The target is an NAD-binding protein from *Mesorhizobium*; the chain used here may be only one domain of it.

Target sequence: MAGGDDAAYERARPVLKQLCRRVEHLGPAGSGTQMKLALNLPLAIYWQTLAEAMTLLKGAGIPAEKAISLIADSSAGPTVLKNRAQVVVDTLEGADQPGTFDISGLSKDLDLALHFAAAGNRSLPLSEAAKASYDRALAEGLGRFDGASLTRMLLG

Starting binder, the first parent: SSSEAFEKAFSQLREIFESAPDDSNSPILADANDDYSADELKTVVEELEKIRDIAAKKGIELVINYH

Backbone model:
């Protein structure tokens, strides 16, 4: 006799795959939340990282569109940048835009990651630094905008 | 990408989790497609989050991930 989660998973998986690129049966209770925190942490920090990369290009005379295209195509360009490069360019050149994962959501997930790590006596130094930037973005009213607005804010 | 296909999938998932036996501790991670428009992703995530709540009533942890 299979457990309830095995049977529901087996029935749900093919349907979930119609909507999702990846569907996994994970480990013990709570491991799904831990995995989600681990997946989202690099995304939240990436917007800080991109701002720092673009800072190096200040004064270089390279248009934002070309700079973002080169970074997105590089081995250090994550899928989110490759797929959403135009949204990032539009944000940097014009206006903050609503997005699929906004600054409020990224900040909340980053807070949860920091809390989880602290409960295990671990520090997350890059997350701590990025959180300060998210706090500033929220204070500036950017919470409902895409994570790319963190990059724009930091470039000033 | 078809709104009819989305609604069929959502309906099937609601039925699956509503009819699931009680008691599950193994989480299901569902990572949304990378190529959705913002509007499509909003629709898919919102409906999957409602389905997550149905699953939770049966002790099934459904974790929705997106970016």
């Amino acid at each position: 006799m299979a457990g309830g989660d095995d049977a529901a998973y087996e029935r749900a998986r093919p349907v979930l795959k119609q909507l999702c690129r990846r569907v996994e049966h994970l480990g013990p209770a709570g491991s799904g939340t831990q995995m989600k925190l681990a997946l989202n942490l690099p995304l939240a920090i990436y917007w800080q990282t991109l701002a720092e990369a673009m800072t190096l290009l200040k004064g270089a005379g390279i248009p934002a569109e070309k700079a973002i295209s080169l970074i997105a195509d590089s081995s250090a360009g994550p899928t989110v940048l490759k797929n959403r490069a135009q949204v990032v360019v539009d944000t940097l050149e014009g206006a903050d835009q609503p997005g699929t994962f906004d600054i409020s959501g990224l900040s909340k997930d980053l807070d949860l990651a920091l809390h989880f790590a602290a409960a295990g006596n671990r520090s997350l130094p890059l997350s701590e630094a990025a959180k300060a930037s998210y706090d500033r973005a929220l204070a500036e009213g950017l919470g409902r905008f895409d994570g790319a607005s963190l990059t724009r804010m930091l470039l000033g | 990408s078809s709104s009819e296909a989305f609604e069929k999938a959502f309906s099937q998932l609601r039925e699956i989790f509503e009819s699931a036996p009680d008691d599950s501790n193994s989480p299901i991670l569902a990572d949304a497609n990378d190529d959705y428009s913002a509007d499509e992703l909003k629709t898919v995530v919102e409906e999957l989050e409602k389905i997550r709540d149905i699953a939770a009533k049966k002790g099934i942890e459904l974790v929705i991930n997106y970016h």

No laboratory measurement was made: the structures are computed, and every effect on binding was called from a structure prediction model's own assessment of the interface.

### Leucine 13 to tyrosine, with isoleucine 28 to methionine

Leu13, on the binder's first helix, packed against the target's Ala12, Val15 and Leu16. Ile28, on the first strand, lay against the target's Tyr9. The first candidate replaced both. Together, the substitutions probably impaired binding severely, by the model's estimate, and the parent was retained. No trustworthy placement was obtained for either new side chain, so their contacts cannot be read. Tyrosine's extra bulk and hydroxyl may have suited the nonpolar helix surface poorly, but the pair cannot be separated.

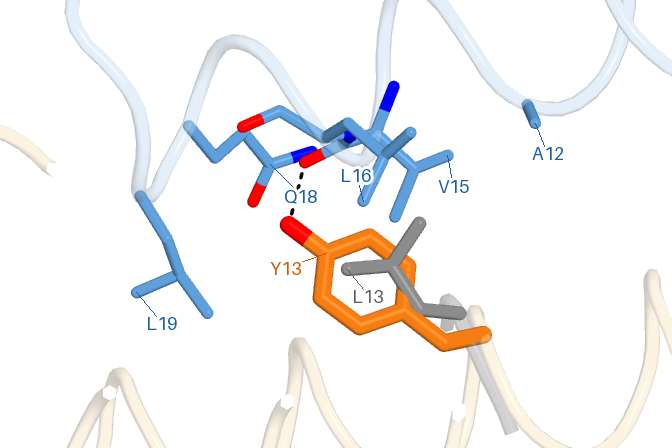
Leucine 13 to tyrosine in the binder, with the old side chain gray, the new one orange and the target's Ala12, Val15, Leu16, Gln18 and Leu19 blue. Throughout, dashed lines are the polar contacts of just the one model drawn; the text counts only contacts that most of the models share.

### Leucine 41 to threonine, with isoleucine 60 to serine

Leu41, on the second helix, packed on the target's Thr100, while Ile60, on the second strand, only grazed Ala8. Both became smaller and more polar. The double variant bound the target about equally, probably, and the parent stayed in place. Thr41 kept a marginal contact with Thr100, Ser60 had no lasting one, and the binder's Pro27 lost its contact with Gly32. Both original side chains probably contributed little.

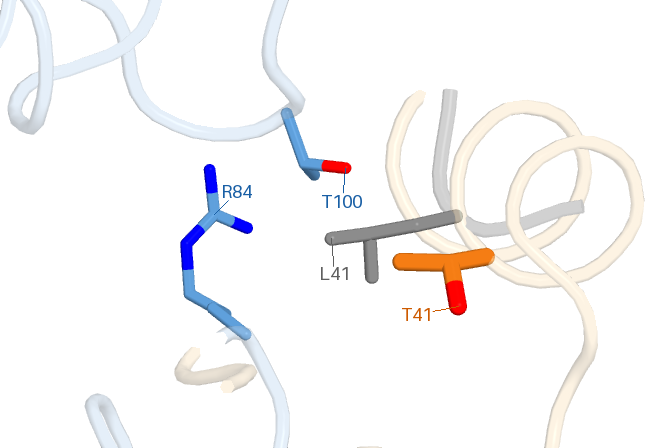
Leucine 41 to threonine in the binder, beside the target's Arg84 and Thr100.

### Isoleucine 28 to leucine

This candidate changed only Ile28, the strand residue resting on the target's Tyr9. Introducing leucine left the predicted affinity for the target essentially unchanged, and the parent was not replaced. Leu28 kept Tyr9 and added His25. Elsewhere, the binder's Asn33 lost hydrogen bonds to the backbone of Leu19 and Arg21, and Asp34 lost its salt bridge with Arg21. The two side chains are similarly sized and equally nonpolar, which probably explains the small effect.

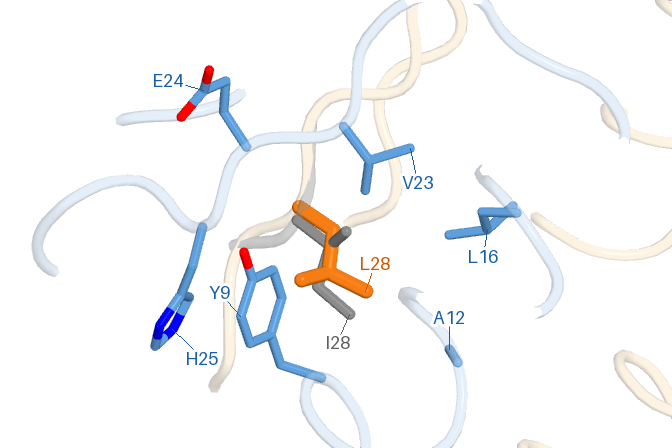
Isoleucine 28 to leucine in the binder, near the target's Tyr9, Ala12, Leu16, Val23, Glu24 and His25.

### Histidine 67 to asparagine

His67, at the binder's C-terminal end, packed on the target's Leu43 and Val80, and its backbone hydrogen-bonded to Arg84 and Thr100. The substitution seemed to enhance affinity, on the model's prediction, and this candidate became the new parent. Asn67 nevertheless kept only Leu43. The binder's Asp31 gained packing on Arg22, while Asn33 lost its hydrogen bonds with Leu19 and its contact with Cys20. These contacts do not explain the gain.

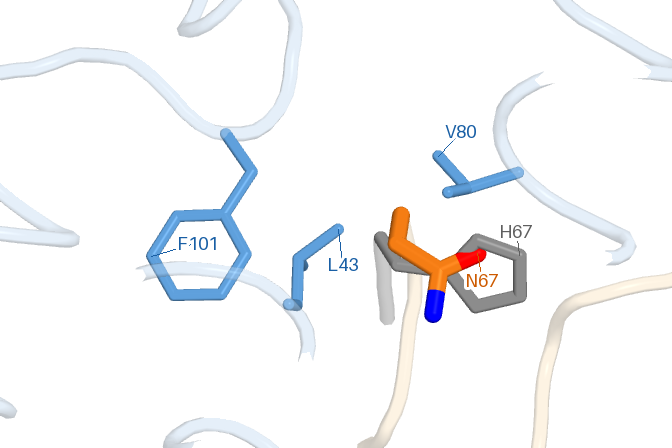
Histidine 67 to asparagine in the binder, with the target's Leu43, Val80 and Phe101.

### Phenylalanine 17 to valine, with glutamate 61 to lysine

In the new parent, Phe17 on the first helix packed on the target's Ala12. Glu61, on the second strand, packed on Gly32, and its side chain hydrogen-bonded to the side chain and backbone of Thr33. There was reason to expect that the paired substitutions made binding much weaker, and the parent was kept. Neither new side chain was placed reliably. Lysine reverses glutamate's charge and valine is much smaller than phenylalanine; either change could have contributed.

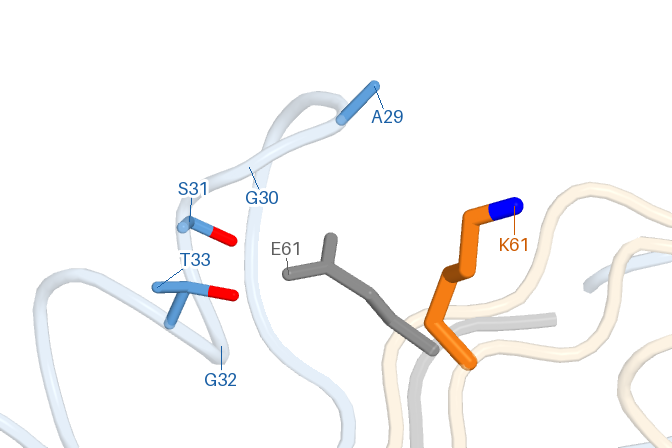
Glutamate 61 to lysine in the binder, facing the target's Ala29, Gly30, Ser31, Gly32 and Thr33.

### Alanine 32 to serine

Ala32, in the loop after the first strand, made only slight contact with the target's Leu19 and Cys20. Per the model, serine here probably lowered affinity for the target, so the parent was kept. Ser32 still grazed Cys20 but no longer Leu19. The binder's Asp34 gained a hydrogen bond to the backbone of Arg21, while Asp31 lost its packing on Arg22. A polar hydroxyl was perhaps less welcome than a methyl group beside Leu19.

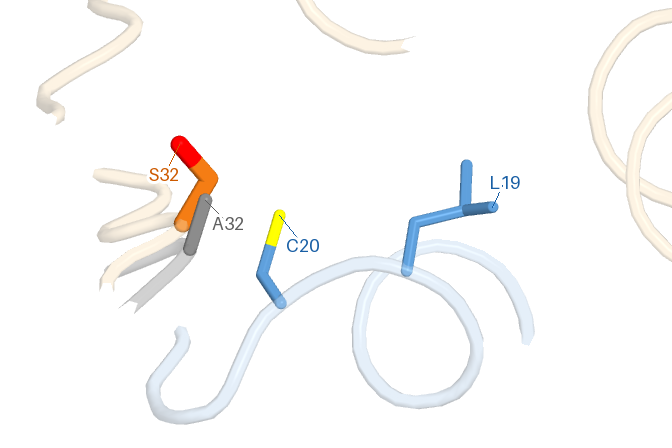
Alanine 32 to serine in the binder, next to the target's Leu19 and Cys20.

### Phenylalanine 10 to leucine, with asparagine 33 to glutamate

Phe10, on the first helix, packed on the target's Leu19; Asn33, in the loop, lightly touched Arg21. This candidate changed both. The pair probably impaired binding strongly, as modelled, and the parent remained. With no dependable pose for the new residues, their contacts are unknown. Loss of the aromatic ring beside Leu19 is a plausible cause, although the glutamate may have contributed.

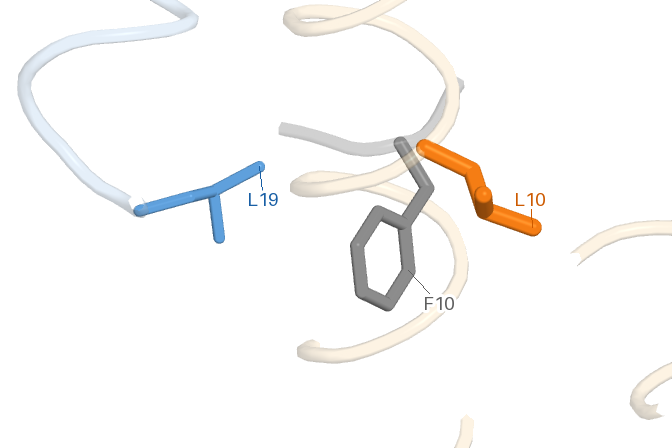
Phenylalanine 10 to leucine in the binder, laid onto the parent's pose beside the target's Leu19.

### Leucine 13 to valine, with aspartate 31 to valine

Leu13 again packed on the target's Ala12, Val15 and Leu16. Asp31, in the loop, packed on Arg21 and Arg22, paired with both through its backbone, and formed a salt bridge with Arg21. The variant carrying both valines bound the target about equally, probably, and did not displace the parent. Val13 kept Val15 and Leu16. Val31 lost the salt bridge but kept its packing and backbone pairing, which may have cushioned the loss of charge.

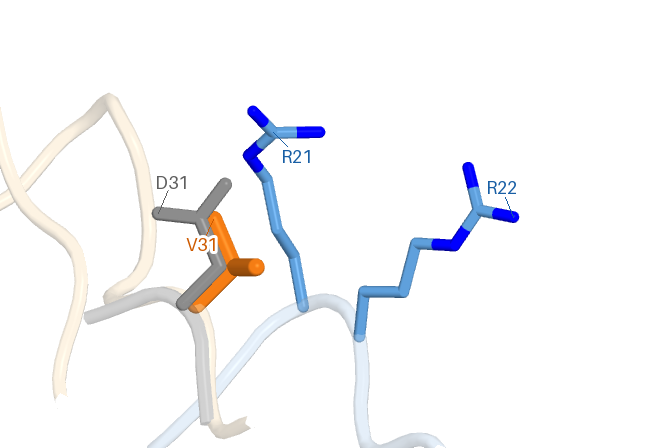
Aspartate 31 to valine in the binder, with the target's Arg21 and Arg22.

### Leucine 13 to phenylalanine, with asparagine 25 to glutamine

The same Leu13 was replaced by an aromatic residue, and Asn25, at the start of the first strand, which only brushed the target's Ala29, was lengthened by one carbon. Introducing the two substitutions sharply decreased the predicted affinity for the target; the parent was retained. Phe13 reached Val15, Leu16 and Leu19, but the binder's Ala9 and Phe10 both lost Leu19. The larger ring may have crowded them out. Gln25 made only faint contacts, with Asp5 and Ala29.

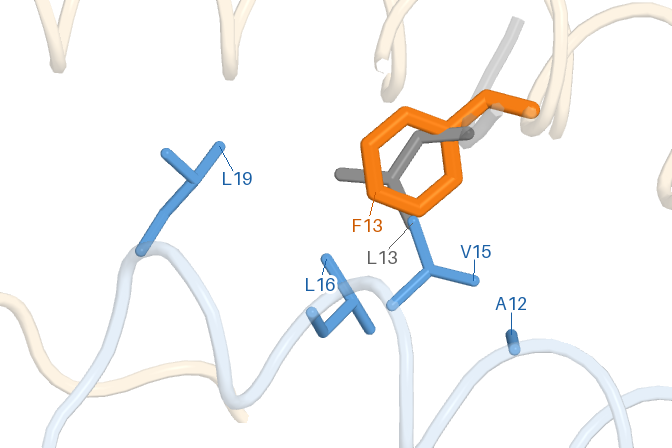
Leucine 13 to phenylalanine in the binder, against the target's Ala12, Val15, Leu16 and Leu19.

### Glutamate 61 to proline

Here Glu61, with its packing on the target's Gly32 and its hydrogen bonds to Thr33, was changed alone. The substitution seemed to diminish affinity, according to the prediction, and the parent stood. Pro61 held no stable contact with the target. Proline's side chain cannot form hydrogen bonds, so loss of those to Thr33 is a likely reason. The binder's Pro27 and Leu29 also lost contacts, with Pro28 and Leu39 respectively.

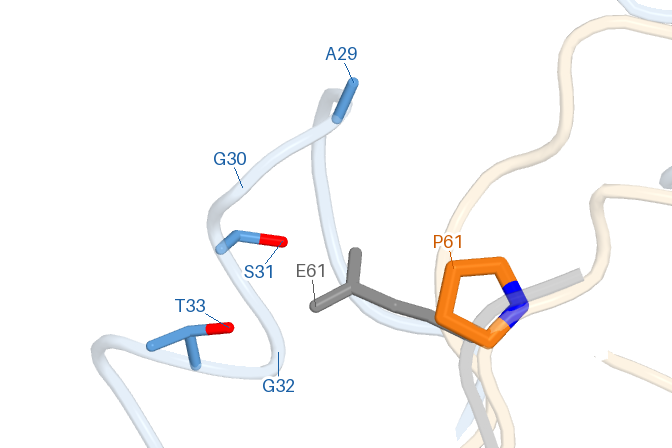
Glutamate 61 to proline in the binder, near the target's Ala29, Gly30, Ser31, Gly32 and Thr33.

### Leucine 29 to valine, with leucine 48 to tyrosine

Leu29, on the first strand, paired through its backbone with the target's Glu24 and packed on Leu26 and Leu39. Leu48, on the second helix, lightly touched Leu16, Leu19 and Cys20. There was reason to expect that changing both made binding to the target far weaker, and the parent was kept. Val29 preserved the backbone pairing but exchanged Leu39 for Met35; Tyr48 packed on Leu19. Tyrosine's added bulk may have disturbed the fit, though neither substitution can be singled out.

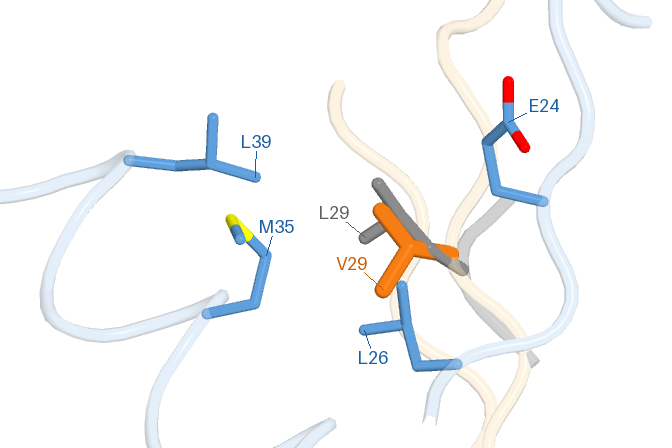
Leucine 29 to valine in the binder, beside the target's Glu24, Leu26, Met35 and Leu39.

### Proline 27 to tryptophan, with valine 45 to alanine

Pro27, on the first strand, packed on the target's Leu26, Gly27 and Pro28 and paired with Leu26 through its backbone. Val45, on the second helix, had no steady target contact. Per the model, the two substitutions together probably lowered affinity for the target greatly, and the parent was unchanged. Yet Trp27 gained contacts, reaching Ser31, Gly32 and Met35, while Ala45 still made none. Contacts alone do not explain the loss; the large ring system may have strained its surroundings.

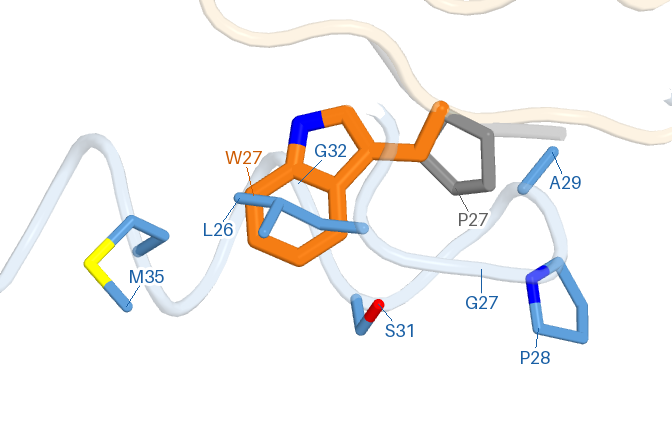
Proline 27 to tryptophan in the binder, among the target's Leu26, Gly27, Pro28, Ala29, Ser31, Gly32 and Met35.

### Serine 24 to asparagine, with isoleucine 60 to arginine

Ser24, in the loop before the first strand, barely met the target's Asp5, and Ile60 barely met Ala8. Both were replaced. The pair probably improved binding, by the model's estimate, and the candidate became the parent. Asn24 made no steady contact, but Arg60 formed a salt bridge with Asp6. That pairing of opposite charges is the likeliest visible reason, though the asparagine was not tested separately. The binder's Ile16 also gained Ala8, and Glu61 gained Gly30.

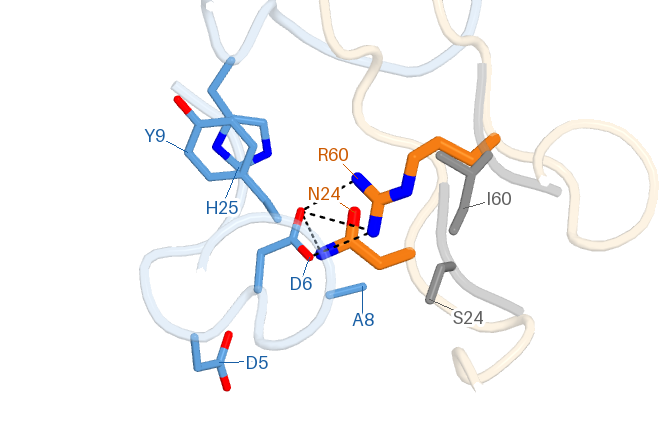
Isoleucine 60 to arginine and serine 24 to asparagine in the binder, with the target's Asp5, Asp6, Ala8, Tyr9 and His25.

### Phenylalanine 10 to isoleucine

Phe10, still packed on the target's Leu19, was now changed alone. The isoleucine variant bound the target much worse, probably, and the parent was retained. The new side chain had no reliable placement. Isoleucine is nonpolar but smaller and lacks the ring, so it probably covers Leu19 less well.

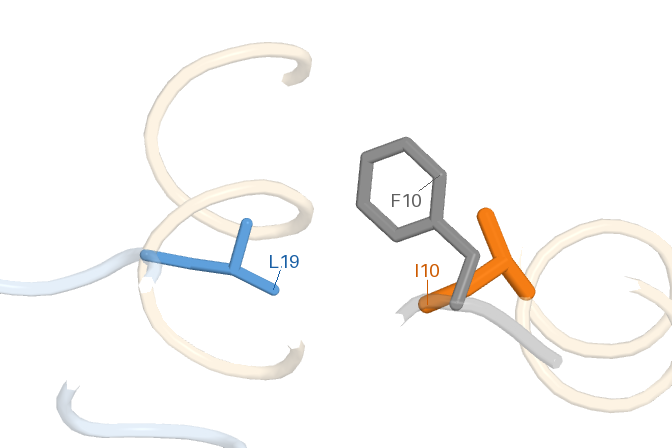
Phenylalanine 10 to isoleucine in the binder, laid onto the parent's pose beside the target's Leu19.

### Alanine 9 to valine, with asparagine 33 to leucine

Ala9, on the first helix, packed on the target's Leu19; Asn33 lightly touched Arg21 and Asn83. Introducing valine and leucine greatly decreased the predicted affinity for the target, leaving the parent in place. Neither residue was confidently positioned. Valine's extra bulk may not have fitted against Leu19, but the loss of Asn33's polar group could equally have mattered.

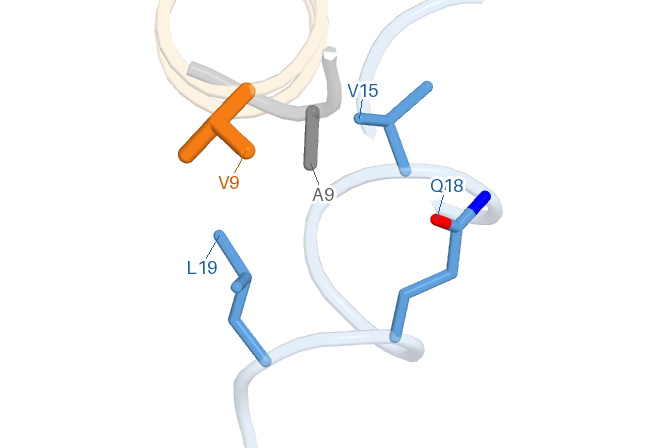
Alanine 9 to valine in the binder, laid onto the parent's pose near the target's Val15, Gln18 and Leu19.

### Asparagine 25 to serine, with proline 27 to isoleucine

Asn25 had no steady target contact in this parent. Pro27 packed on the target's Leu26, Pro28 and Gly32 and paired with Leu26 through its backbone. The two substitutions together seemed to enhance affinity, as predicted, and the candidate became the parent. Ile27 gave up those contacts and packed on Tyr9, a favorable nonpolar contact that may have helped. Ser25 brushed several residues from Asp6 to Ala29. The binder's Asn24 gained packing on Pro28 and a hydrogen bond to the backbone of Ala29, although Asp23 now sat near the like-charged Asp6.

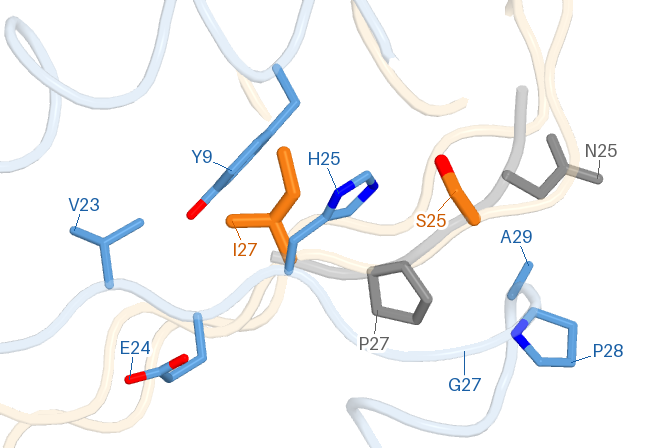
Proline 27 to isoleucine and asparagine 25 to serine in the binder, with the target's Tyr9, Val23, Glu24, His25, Gly27, Pro28 and Ala29.

### Arginine 60 to aspartate, with glutamate 61 to glutamine

Arg60 held its salt bridge with the target's Asp6. Glu61 packed on Ala29, Gly30 and Gly32 and hydrogen-bonded to Thr33 and to the backbone of Gly30 and Gly32. There was reason to expect that replacing both made binding to the target much weaker, and the parent was kept. Asp60 only grazed Ala8, Gln61 kept just the Thr33 hydrogen bond, and the binder's pose shifted. Losing the positive charge opposite Asp6 probably contributed, but the glutamine's share is unknown.

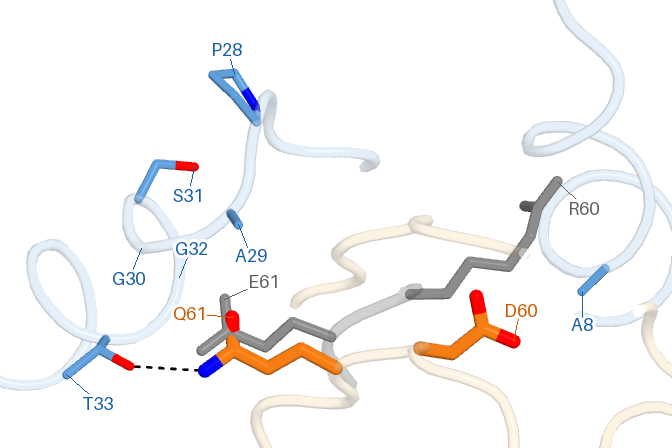
Arginine 60 to aspartate and glutamate 61 to glutamine in the binder, near the target's Ala8, Pro28, Ala29, Gly30, Ser31, Gly32 and Thr33.

The best design was therefore the one combining asparagine 24, serine 25, isoleucine 27, arginine 60 and asparagine 67, predicted to bind far better than the starting binder.

Final binder: SSSEAFEKAFSQLREIFESAPDDNSSIILADANDDYSADELKTVVEELEKIRDIAAKKGRELVINYN

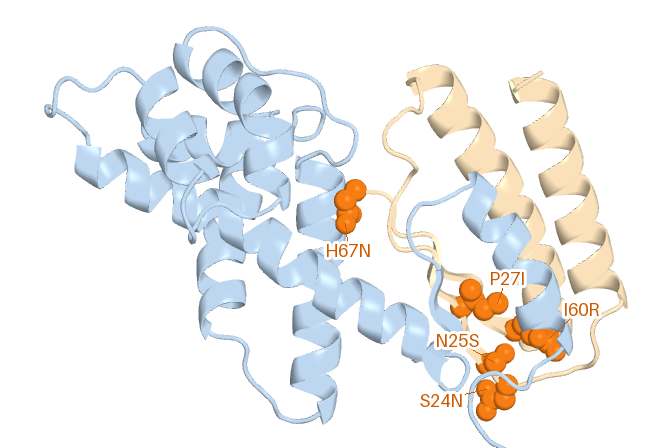
The whole final complex, with the target pale blue, the binder pale orange and the side chains that differ from the start shown as orange spheres.

### What this target wants from a binder

The predictions favored a nonpolar first helix against the target's Ala12, Val15, Leu16 and Leu19. Phenylalanine at 10 had the clearest support, since isoleucine alone was costly there. Position 13 favored a mid-sized aliphatic: leucine served well and valine was tolerated, whereas tyrosine and phenylalanine appeared only in losing pairs. Small alanine at 9 was the safer choice, on paired evidence only.

On the strands, position 60 favored a positive charge facing Asp6, and position 61 favored glutamate, whose hydrogen bonds reached the stretch from Gly30 to Thr33. Proline at 61 was unfavorable by itself; lysine and glutamine were tested only in company. Position 27 accepted isoleucine against Tyr9 but not, in its pairing, tryptophan. Position 28 tolerated leucine in place of isoleucine. Backbone pairing with Glu24, Arg22 and Arg21 persisted in the final model, though aspartate 31's charge seemed dispensable.

Alanine at 32 and asparagine at 67 were each favored by single substitutions, the latter without a clear structural reason. The predictions advise against oversized side chains in the packed core, negative charge near Asp6, and loss of glutamate 61's hydrogen bonds.